User: The target is a Nudix hydrolase domain-containing protein from Planctomycetota, possibly just one domain: MSIAQVEHILVVPTAEFRNLGYFQGFSPDAPRYLKHLLQPALISFRPRPEMEEDPSFKQLIPYVIFEYVDADGEAWVFQYVRGKGQGESRLHSKRSVGVGGHISSEDAAEHLSGNPYEEGMRRELDEEVEIGCEYEIECVGLINDDQNPVGQVHLGVVHRCRVVQPAVRPRESEIIEAGFVPVSQLLEELDRCETWSSICLQALYG

The starting design is a 71-residue minibinder: DVEEAVLLFAALEENNEDEAKAALEAIESMDDDDRASAVIYLNIAVWSLEISGELSEELQEIVDEFRKRIQ

A model of the two together, with the target as the first chain:
């Protein structure tokens, strides 16, 4: 019998999040929430399989969107669709604009001289996309979506990555449609977006 | 080890250099595994104060010097 190594991921207590002022959707007040929630007494690294089924904790997820502003001042956002299965199954896939994942204690242990959150976020970005130009990245808010079971165990930390060129490319072979799309078009097609992408686009551009 | 990171956070939030130095010295004196764990929590806590704009330049320098000593 082999003992599998499970990933331990950064979580915060759901009750503490609620006590700070509950919201459904998007909040631009990330500094206030994060200052409180990231206190050493409140954070922990817990086994991911358990956390996926325990809404008393929220897994902290960097969620990075890429924005390019063209010469006319029009904003474009990187979007992609993950393919599942073959043929017609892609018709059920949702558009996403966010890139990110979990912050693990294993990643944090590799970079003790730096910020474990930013290092984990950078690792997730490097695994998912290639960024072929200069960029600036900024935390712009939080996403909470308690209207489904997956959302109940996650708290999104939204970062806007402003790229100087529309030079973001997916690294994953399962992505079948990717590229920058005008924000005006994305806003007209929100029903095609996954929930966090729809919340993020509406809050930042709607 | 979490306890020392908790003490450090409080000292940084209160802009208390003496308590911040004391907590960092306690962390530095830990064995390697305990110190590594405490430093992870320390680095997250420092980031939360940087986001909120609540970390003074003096305390940032103290933290940065500590990071250099434990590399």
């Amino acid at each position: 019998m082999s003992i599998a190594q499970v990933e331990h991921i950064l979580v915060v207590p759901t009750a503490e999040f609620r006590n700070l002022g509950y919201f459904q959707g998007f909040s631009p007040d990330a500094p206030r929430y994060l200052k409180h929630l990231l206190q050493p007494a409140l954070i922990s690294f817990r086994p991911r399989p358990e956390m996926e089924e325990d809404p008393s904790f929220k897994q902290l997820i960097p969620y990075v969107i890429f924005e390019y502003v063209d010469a006319d001042g029009e904003a474009w956002v990187f979007q992609y669709v993950r393919g599942k299965g073959q043929g017609e199954s892609r018709l059920h896939s949702k558009r996403s604009v966010g890139v990110g994942g979990h912050i693990s204690s294993e990643d944090a242990a590799e970079h003790l001289s730096g910020n474990p959150y930013e290092e984990g976020m950078r690792r997730e970005l490097d695994e998912e996309v290639e960024i072929g130009c200069e960029y600036e990245i900024e935390c712009v808010g939080l996403i909470n979506d308690d209207q489904n079971p997956v959302g109940q165990v996650h708290l999104g930390v939204v970062h806007r990555c402003r790229v100087v060129q529309p030079a973001v490319r997916p690294r994953e072979s399962e992505i079948i449609e990717a590229g920058f799309v005008p924000v005006s078009q994305l806003l007209e097609e929100l029903d095609r977006c996954e929930t966090w992408s729809s919340i993020c686009l509406q809050a930042l551009y709607g | 080890d979490v306890e020392e990171a908790v003490l450090l956070f409080a000292a940084l939030e209160e802009n208390n250099e003496d308590e911040a130095k004391a907590a960092l010295e306690a962390i530095e004196s830990m064995d390697d595994d305990d110190r590594a764990s405490a430093v992870i929590y320390l680095n997250i806590a420092v980031w939360s104060l940087e986001i909120s704009g609540e970390l003074s330049e003096e305390l940032q320098e103290i933290v940065d010097e500590f990071r250099k000593r434990i590399q």

How does it sit?

Model: Its third helix lies across a largely hydrophobic target patch including Leu38, Ile43, Phe45 and Pro116. Its first helix covers the target loop around Pro40, and binder Glu13 and Glu54 form salt bridges with target Lys35. All structures and outcomes here are computed, not measured.

User: What happens with leucine in place of the binder's Ile44?

Model: Predicted affinity hardly moves, so the start remains the baseline. Leucine loses target Leu38 but keeps Leu10, Ile43, Phe45 and Pro116, suggesting this patch accepts either shape.

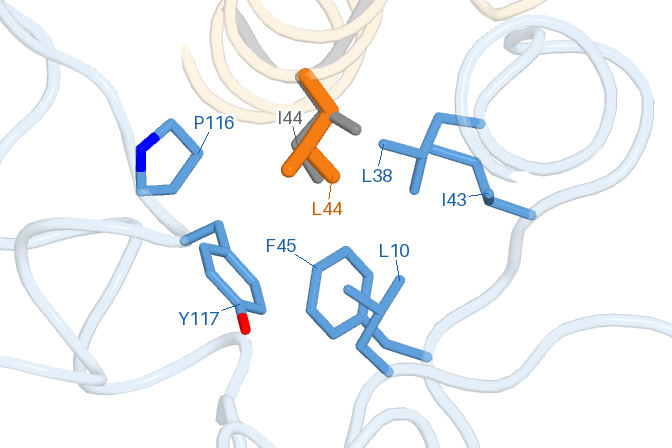
Leucine in place of Ile44 near target Leu10, Ile43 and Phe45, with the old side chain gray, the new orange and target residues blue. Only one of the repeated predictions is pictured each time, with dashes for its possible hydrogen bonds; the description keeps to bonds found in a majority of the models.

User: And leucine in place of Ile51?

Model: It comes out level in the prediction and is not adopted. Both side chains rest against target Leu34.

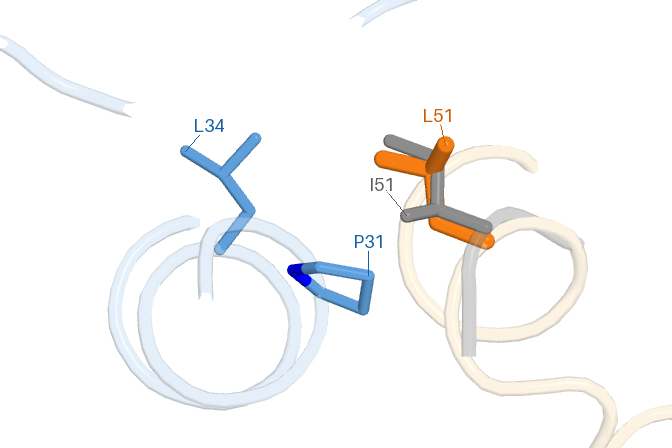
Leucine in place of Ile51, with target Pro31 and Leu34.

User: What about tyrosine in place of both Glu13 and Ile44, with aspartate in place of Trp47?

Model: Predicted affinity falls sharply. The variant cannot be placed reliably, so its contacts are unknown. It removes a salt bridge, enlarges the central residue and puts a charge where tryptophan meets target Leu38 and Tyr117. Any of these could be responsible.

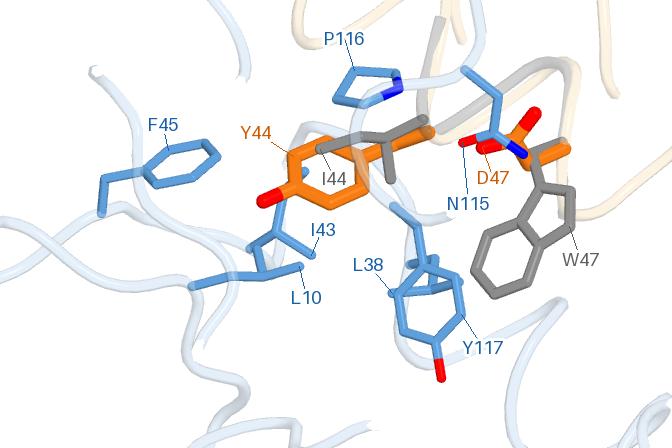
Tyrosine in place of Ile44 and aspartate in place of Trp47, overlaid on the earlier pose near target Phe45 and Tyr117.

User: Arginine in place of Leu49?

Model: That is computed to be strongly unfavorable. Leucine lies against target Lys35, whereas arginine finds no lasting partner, and binder Glu13 loses its salt bridge. A positive charge beside the lysine plausibly disturbs both.

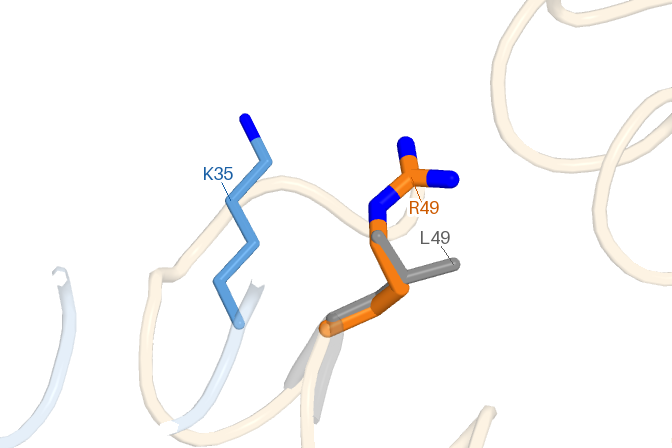
Arginine in place of Leu49, with target Lys35.

User: Glutamine in place of Val6?

Model: Predicted affinity rises, making this the baseline. Glutamine keeps valine's contacts with target Pro40 and Ala41, while its amide hydrogen-bonds to Gln39 and the Ala41 backbone. These bonds probably explain the gain.

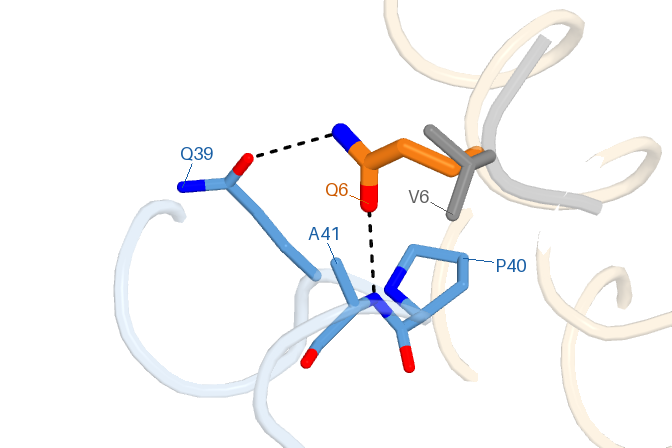
Glutamine in place of Val6, with target Gln39, Pro40 and Ala41.

User: The next round puts isoleucine in place of Val2, alanine in place of both Gln6 and Ser52, and methionine in place of Arg67. How does it fare?

Model: It comes out behind in the prediction. Ile2 and Ala52 keep the old contacts, and Met67 settles closer to target Ser113. Ala6 gives up glutamine's hydrogen bonds, the likeliest cost, though it is not isolated.

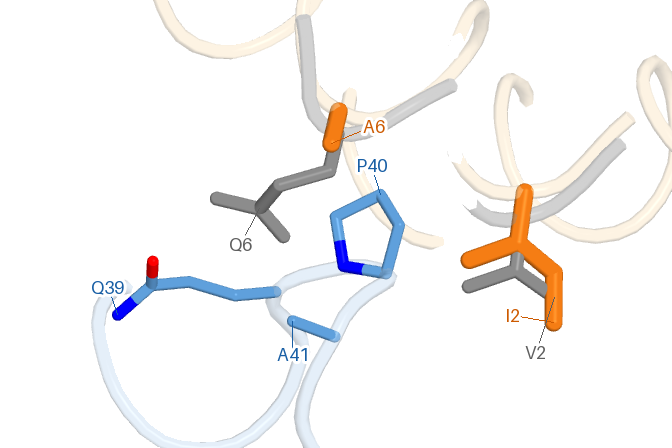
Alanine in place of Gln6 and isoleucine in place of Val2, near target Pro40.

User: Aspartate in place of Ser48?

Model: This is predicted to weaken binding greatly. No dependable pose emerges. Serine sits against target Leu38, where burying a carboxylate would probably be costly.

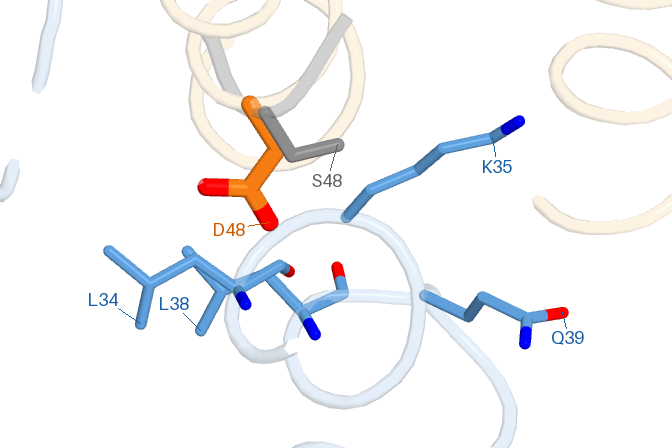
Aspartate in place of Ser48, overlaid on the earlier pose near target Lys35 and Leu38.

User: How about isoleucine in place of Val2, tyrosine in place of Phe9, alanine in place of Ser48 and leucine in place of Ile51?

Model: The set comes out ahead in the prediction, and all four enter the baseline. Tyr9 adds a hydrogen bond to the target's Lys35 backbone, and Leu51 shifts from target Leu34 to Pro31 and Cys139. Ile2 stays on Pro40, while Ala48 offers Leu38 a nonpolar, helix-friendly neighbor. No single replacement can be credited.

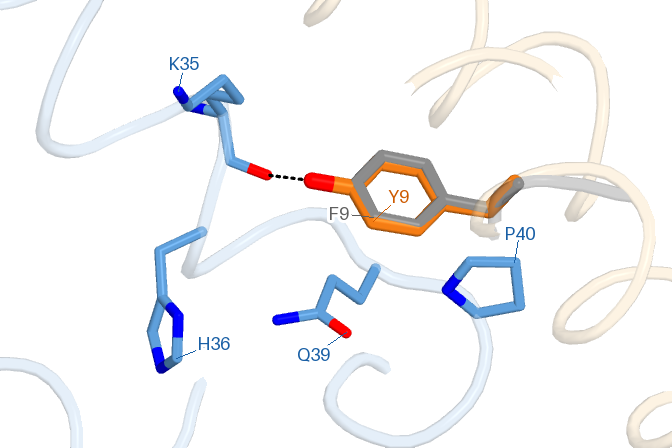
Tyrosine in place of Phe9, with target Lys35, Gln39 and Pro40.

User: Asparagine in place of Gln6, glutamine in place of Glu13, and tryptophan in place of both Ala45 and Leu51?

Model: Predicted affinity falls steeply. The shorter Asn6 makes no hydrogen bonds to the target, and neutral Gln13 loses the salt bridge. Trp45 reaches target Leu38 and Gln39, and Trp51 reaches Ala30 and Leu34. Their bulk may displace neighbors, since binder Tyr9 and Trp47 also lose contacts.

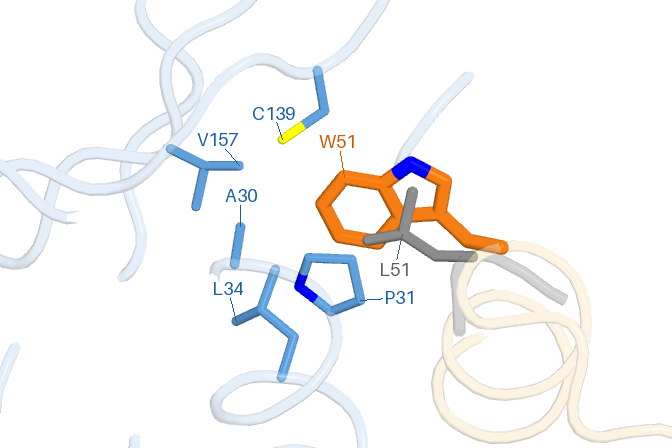
Tryptophan in place of Leu51, near target Ala30, Leu34 and Cys139.

User: Threonine in place of Ile2, methionine in place of Leu51, alanine in place of Glu54 and phenylalanine in place of Gln71?

Model: The combination is computed to be very unfavorable. Thr2 only grazes target Pro40, Ala54 cannot form a salt bridge with Lys35, and binder Gln6 loses its hydrogen bonds. Met51 trades target Pro31 for Leu34 and Phe71 gains Leu112, apparently without compensating.

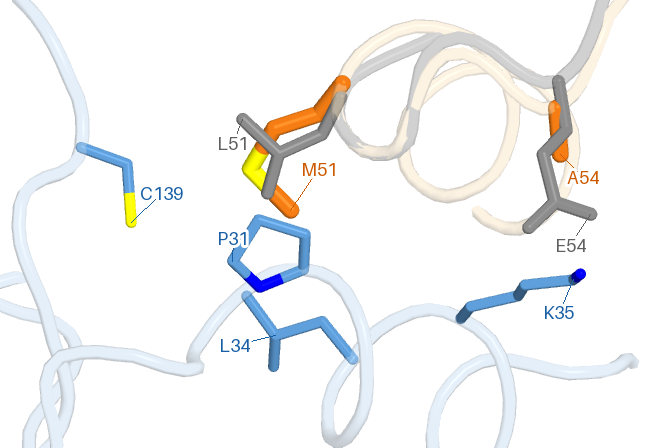
Methionine in place of Leu51 and alanine in place of Glu54, near target Leu34 and Lys35.

User: Methionine in place of both Leu42 and Asn43, with glycine in place of Ala45?

Model: These are predicted to strengthen binding, and they join the baseline. Met43 stays against target Pro116, exchanging asparagine's bonds to the Leu112 and Gly114 backbone for one from its own backbone to Asn115. Met42 brushes Pro40, and Gly45 leaves it for a faint contact with Leu38. The helix may seat better, as binder Trp47 now reaches target His159. Binder Arg67 also bonds to the Leu112 backbone.

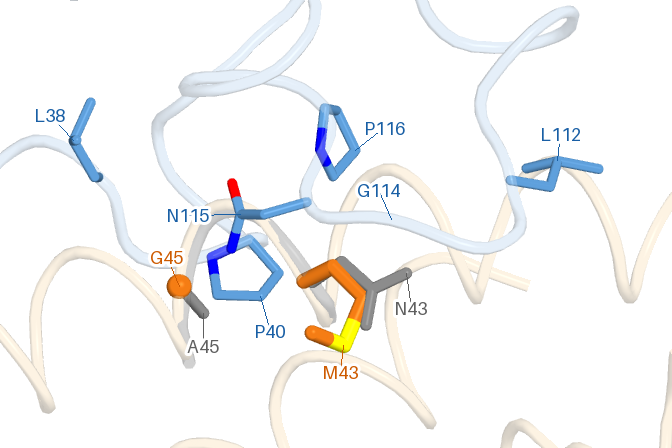
Methionine in place of Asn43 and glycine in place of Ala45, near target Leu38, Asn115 and Pro116.

User: Phenylalanine in place of Met43?

Model: Predicted affinity is about the same, so methionine stays. The ring still covers target Pro116. The bond to Asn115 and binder Arg67's bond to Leu112 disappear, so neither seems essential.

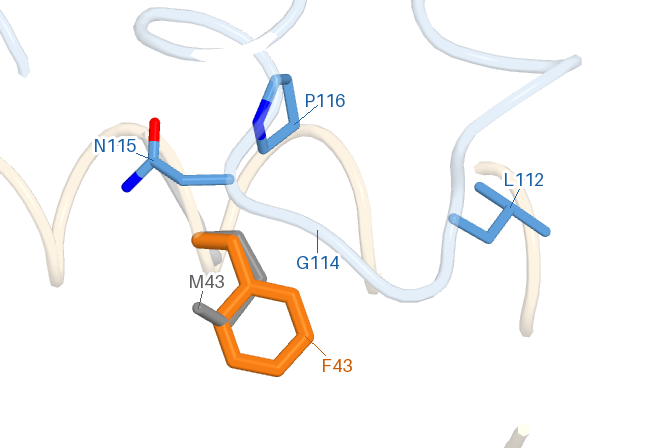
Phenylalanine in place of Met43, near target Asn115 and Pro116.

User: Phenylalanine in place of Tyr9?

Model: The prediction is a draw, and tyrosine remains. Phenylalanine keeps the contacts with target Lys35, Gln39 and Pro40 without the hydrogen bond, so the hydroxyl appears to add little.

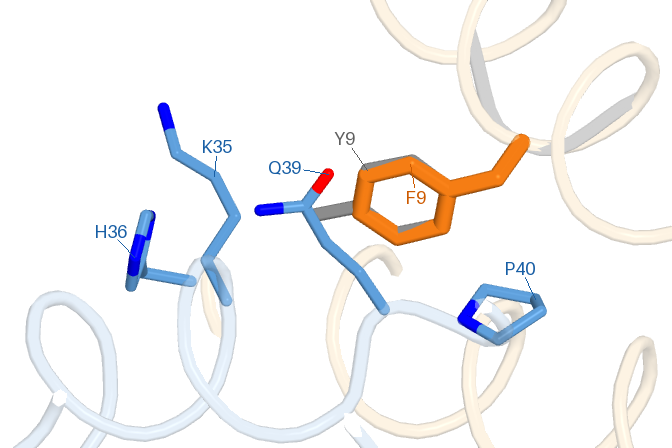
Phenylalanine in place of Tyr9, with target Lys35, Gln39 and Pro40.

User: Arginine in place of Tyr9, valine in place of Ile44 and glutamate in place of Gln71?

Model: This round is predicted to weaken binding. The smaller Val44 no longer reaches target Leu10 or Phe45. Arg9 keeps the backbone bond and Glu71 meets target Ser113, but binder Ile2 leaves Pro40 and Gln6 loses its bonds. Both helices may contribute to the loss.

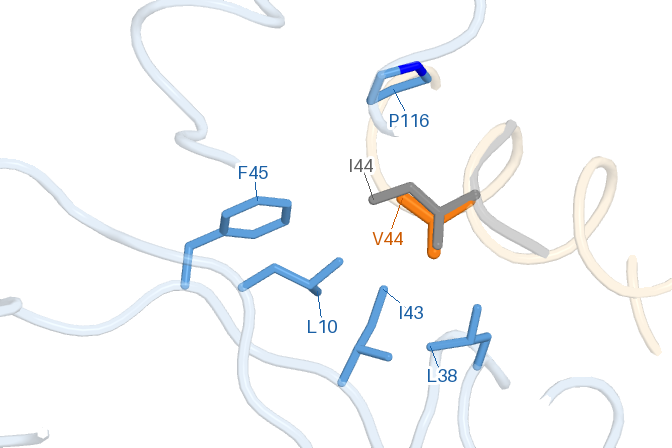
Valine in place of Ile44, near target Leu10, Leu38 and Phe45.

User: Phenylalanine in place of both Ile2 and Met43, with leucine in place of both Ile44 and Ser52?

Model: It comes out far behind in the prediction. Phe43 and Leu44 were each tolerated alone, which points to the other replacements or to the combination. Phe2 only skims target Pro40, Leu52 keeps serine's partners Pro31 and Lys35, and binder Arg67 loses bonds to the target backbone. The contacts do not clearly explain so large a drop.

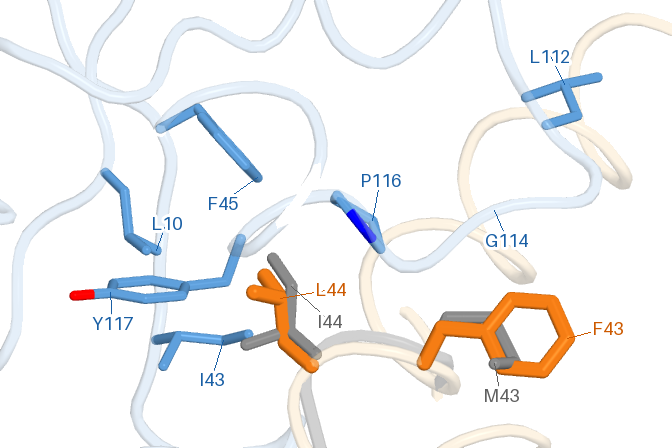
Leucine in place of Ile44 and phenylalanine in place of Met43, near target Phe45 and Pro116.

User: Aspartate in place of Tyr9, glutamate in place of Arg67 and lysine in place of Gln71?

Model: Predicted affinity falls. Asp9 retains only target Pro40, and binder Ile2 and Gln6 again lose contacts. Glu67 cannot donate arginine's hydrogen bonds to the target backbone from Leu112 to Gly114, while Lys71 stays marginal. The lost ring and lost donor are both plausible causes.

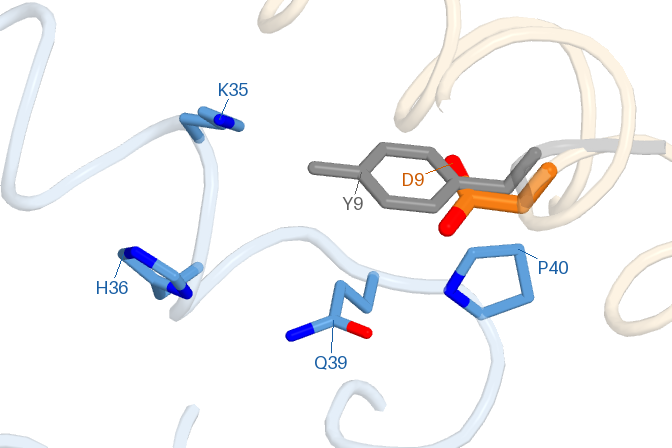
Aspartate in place of Tyr9, with target Lys35, Gln39 and Pro40.

User: Which design is best overall?

Model: The baseline from round eleven, which comes out far ahead of the start in the prediction, with a confidently modelled interface. It carries forward Ile2, Gln6, Tyr9, Met42, Met43, Gly45, Ala48 and Leu51.

Its sequence is: DIEEAQLLYAALEENNEDEAKAALEAIESMDDDDRASAVIYMMIGVWALELSGELSEELQEIVDEFRKRIQ

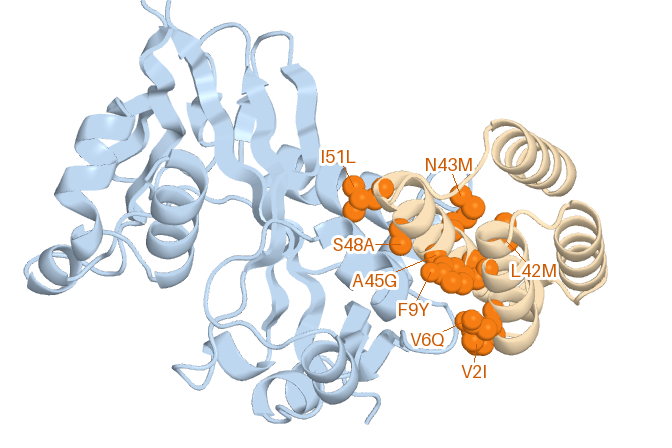
The final complex, with the target pale blue, the binder pale orange and side chains that differ from the start as orange spheres.

User: What does this target want from a binder?

Model: The predictions favor a hydrophobic third helix, with isoleucine or leucine at binder position 44, methionine or phenylalanine at 43, and a small, uncharged residue at 48. Binder Ile40, Tyr41 and Trp47 make broad contacts, though none is varied alone.

On the first helix, they favor glutamine at 6, the clearest single gain, and an aromatic ring at 9, with or without a hydroxyl. Around target Lys35, they support keeping binder Leu49 and, less directly, the acidic Glu13 and Glu54.

The clearest things to avoid are aspartate at 48 and arginine at 49. Shortening Gln6 or Ile44, or putting tryptophan at 45 and 51, also looks unfavorable, but that evidence comes only from combined replacements.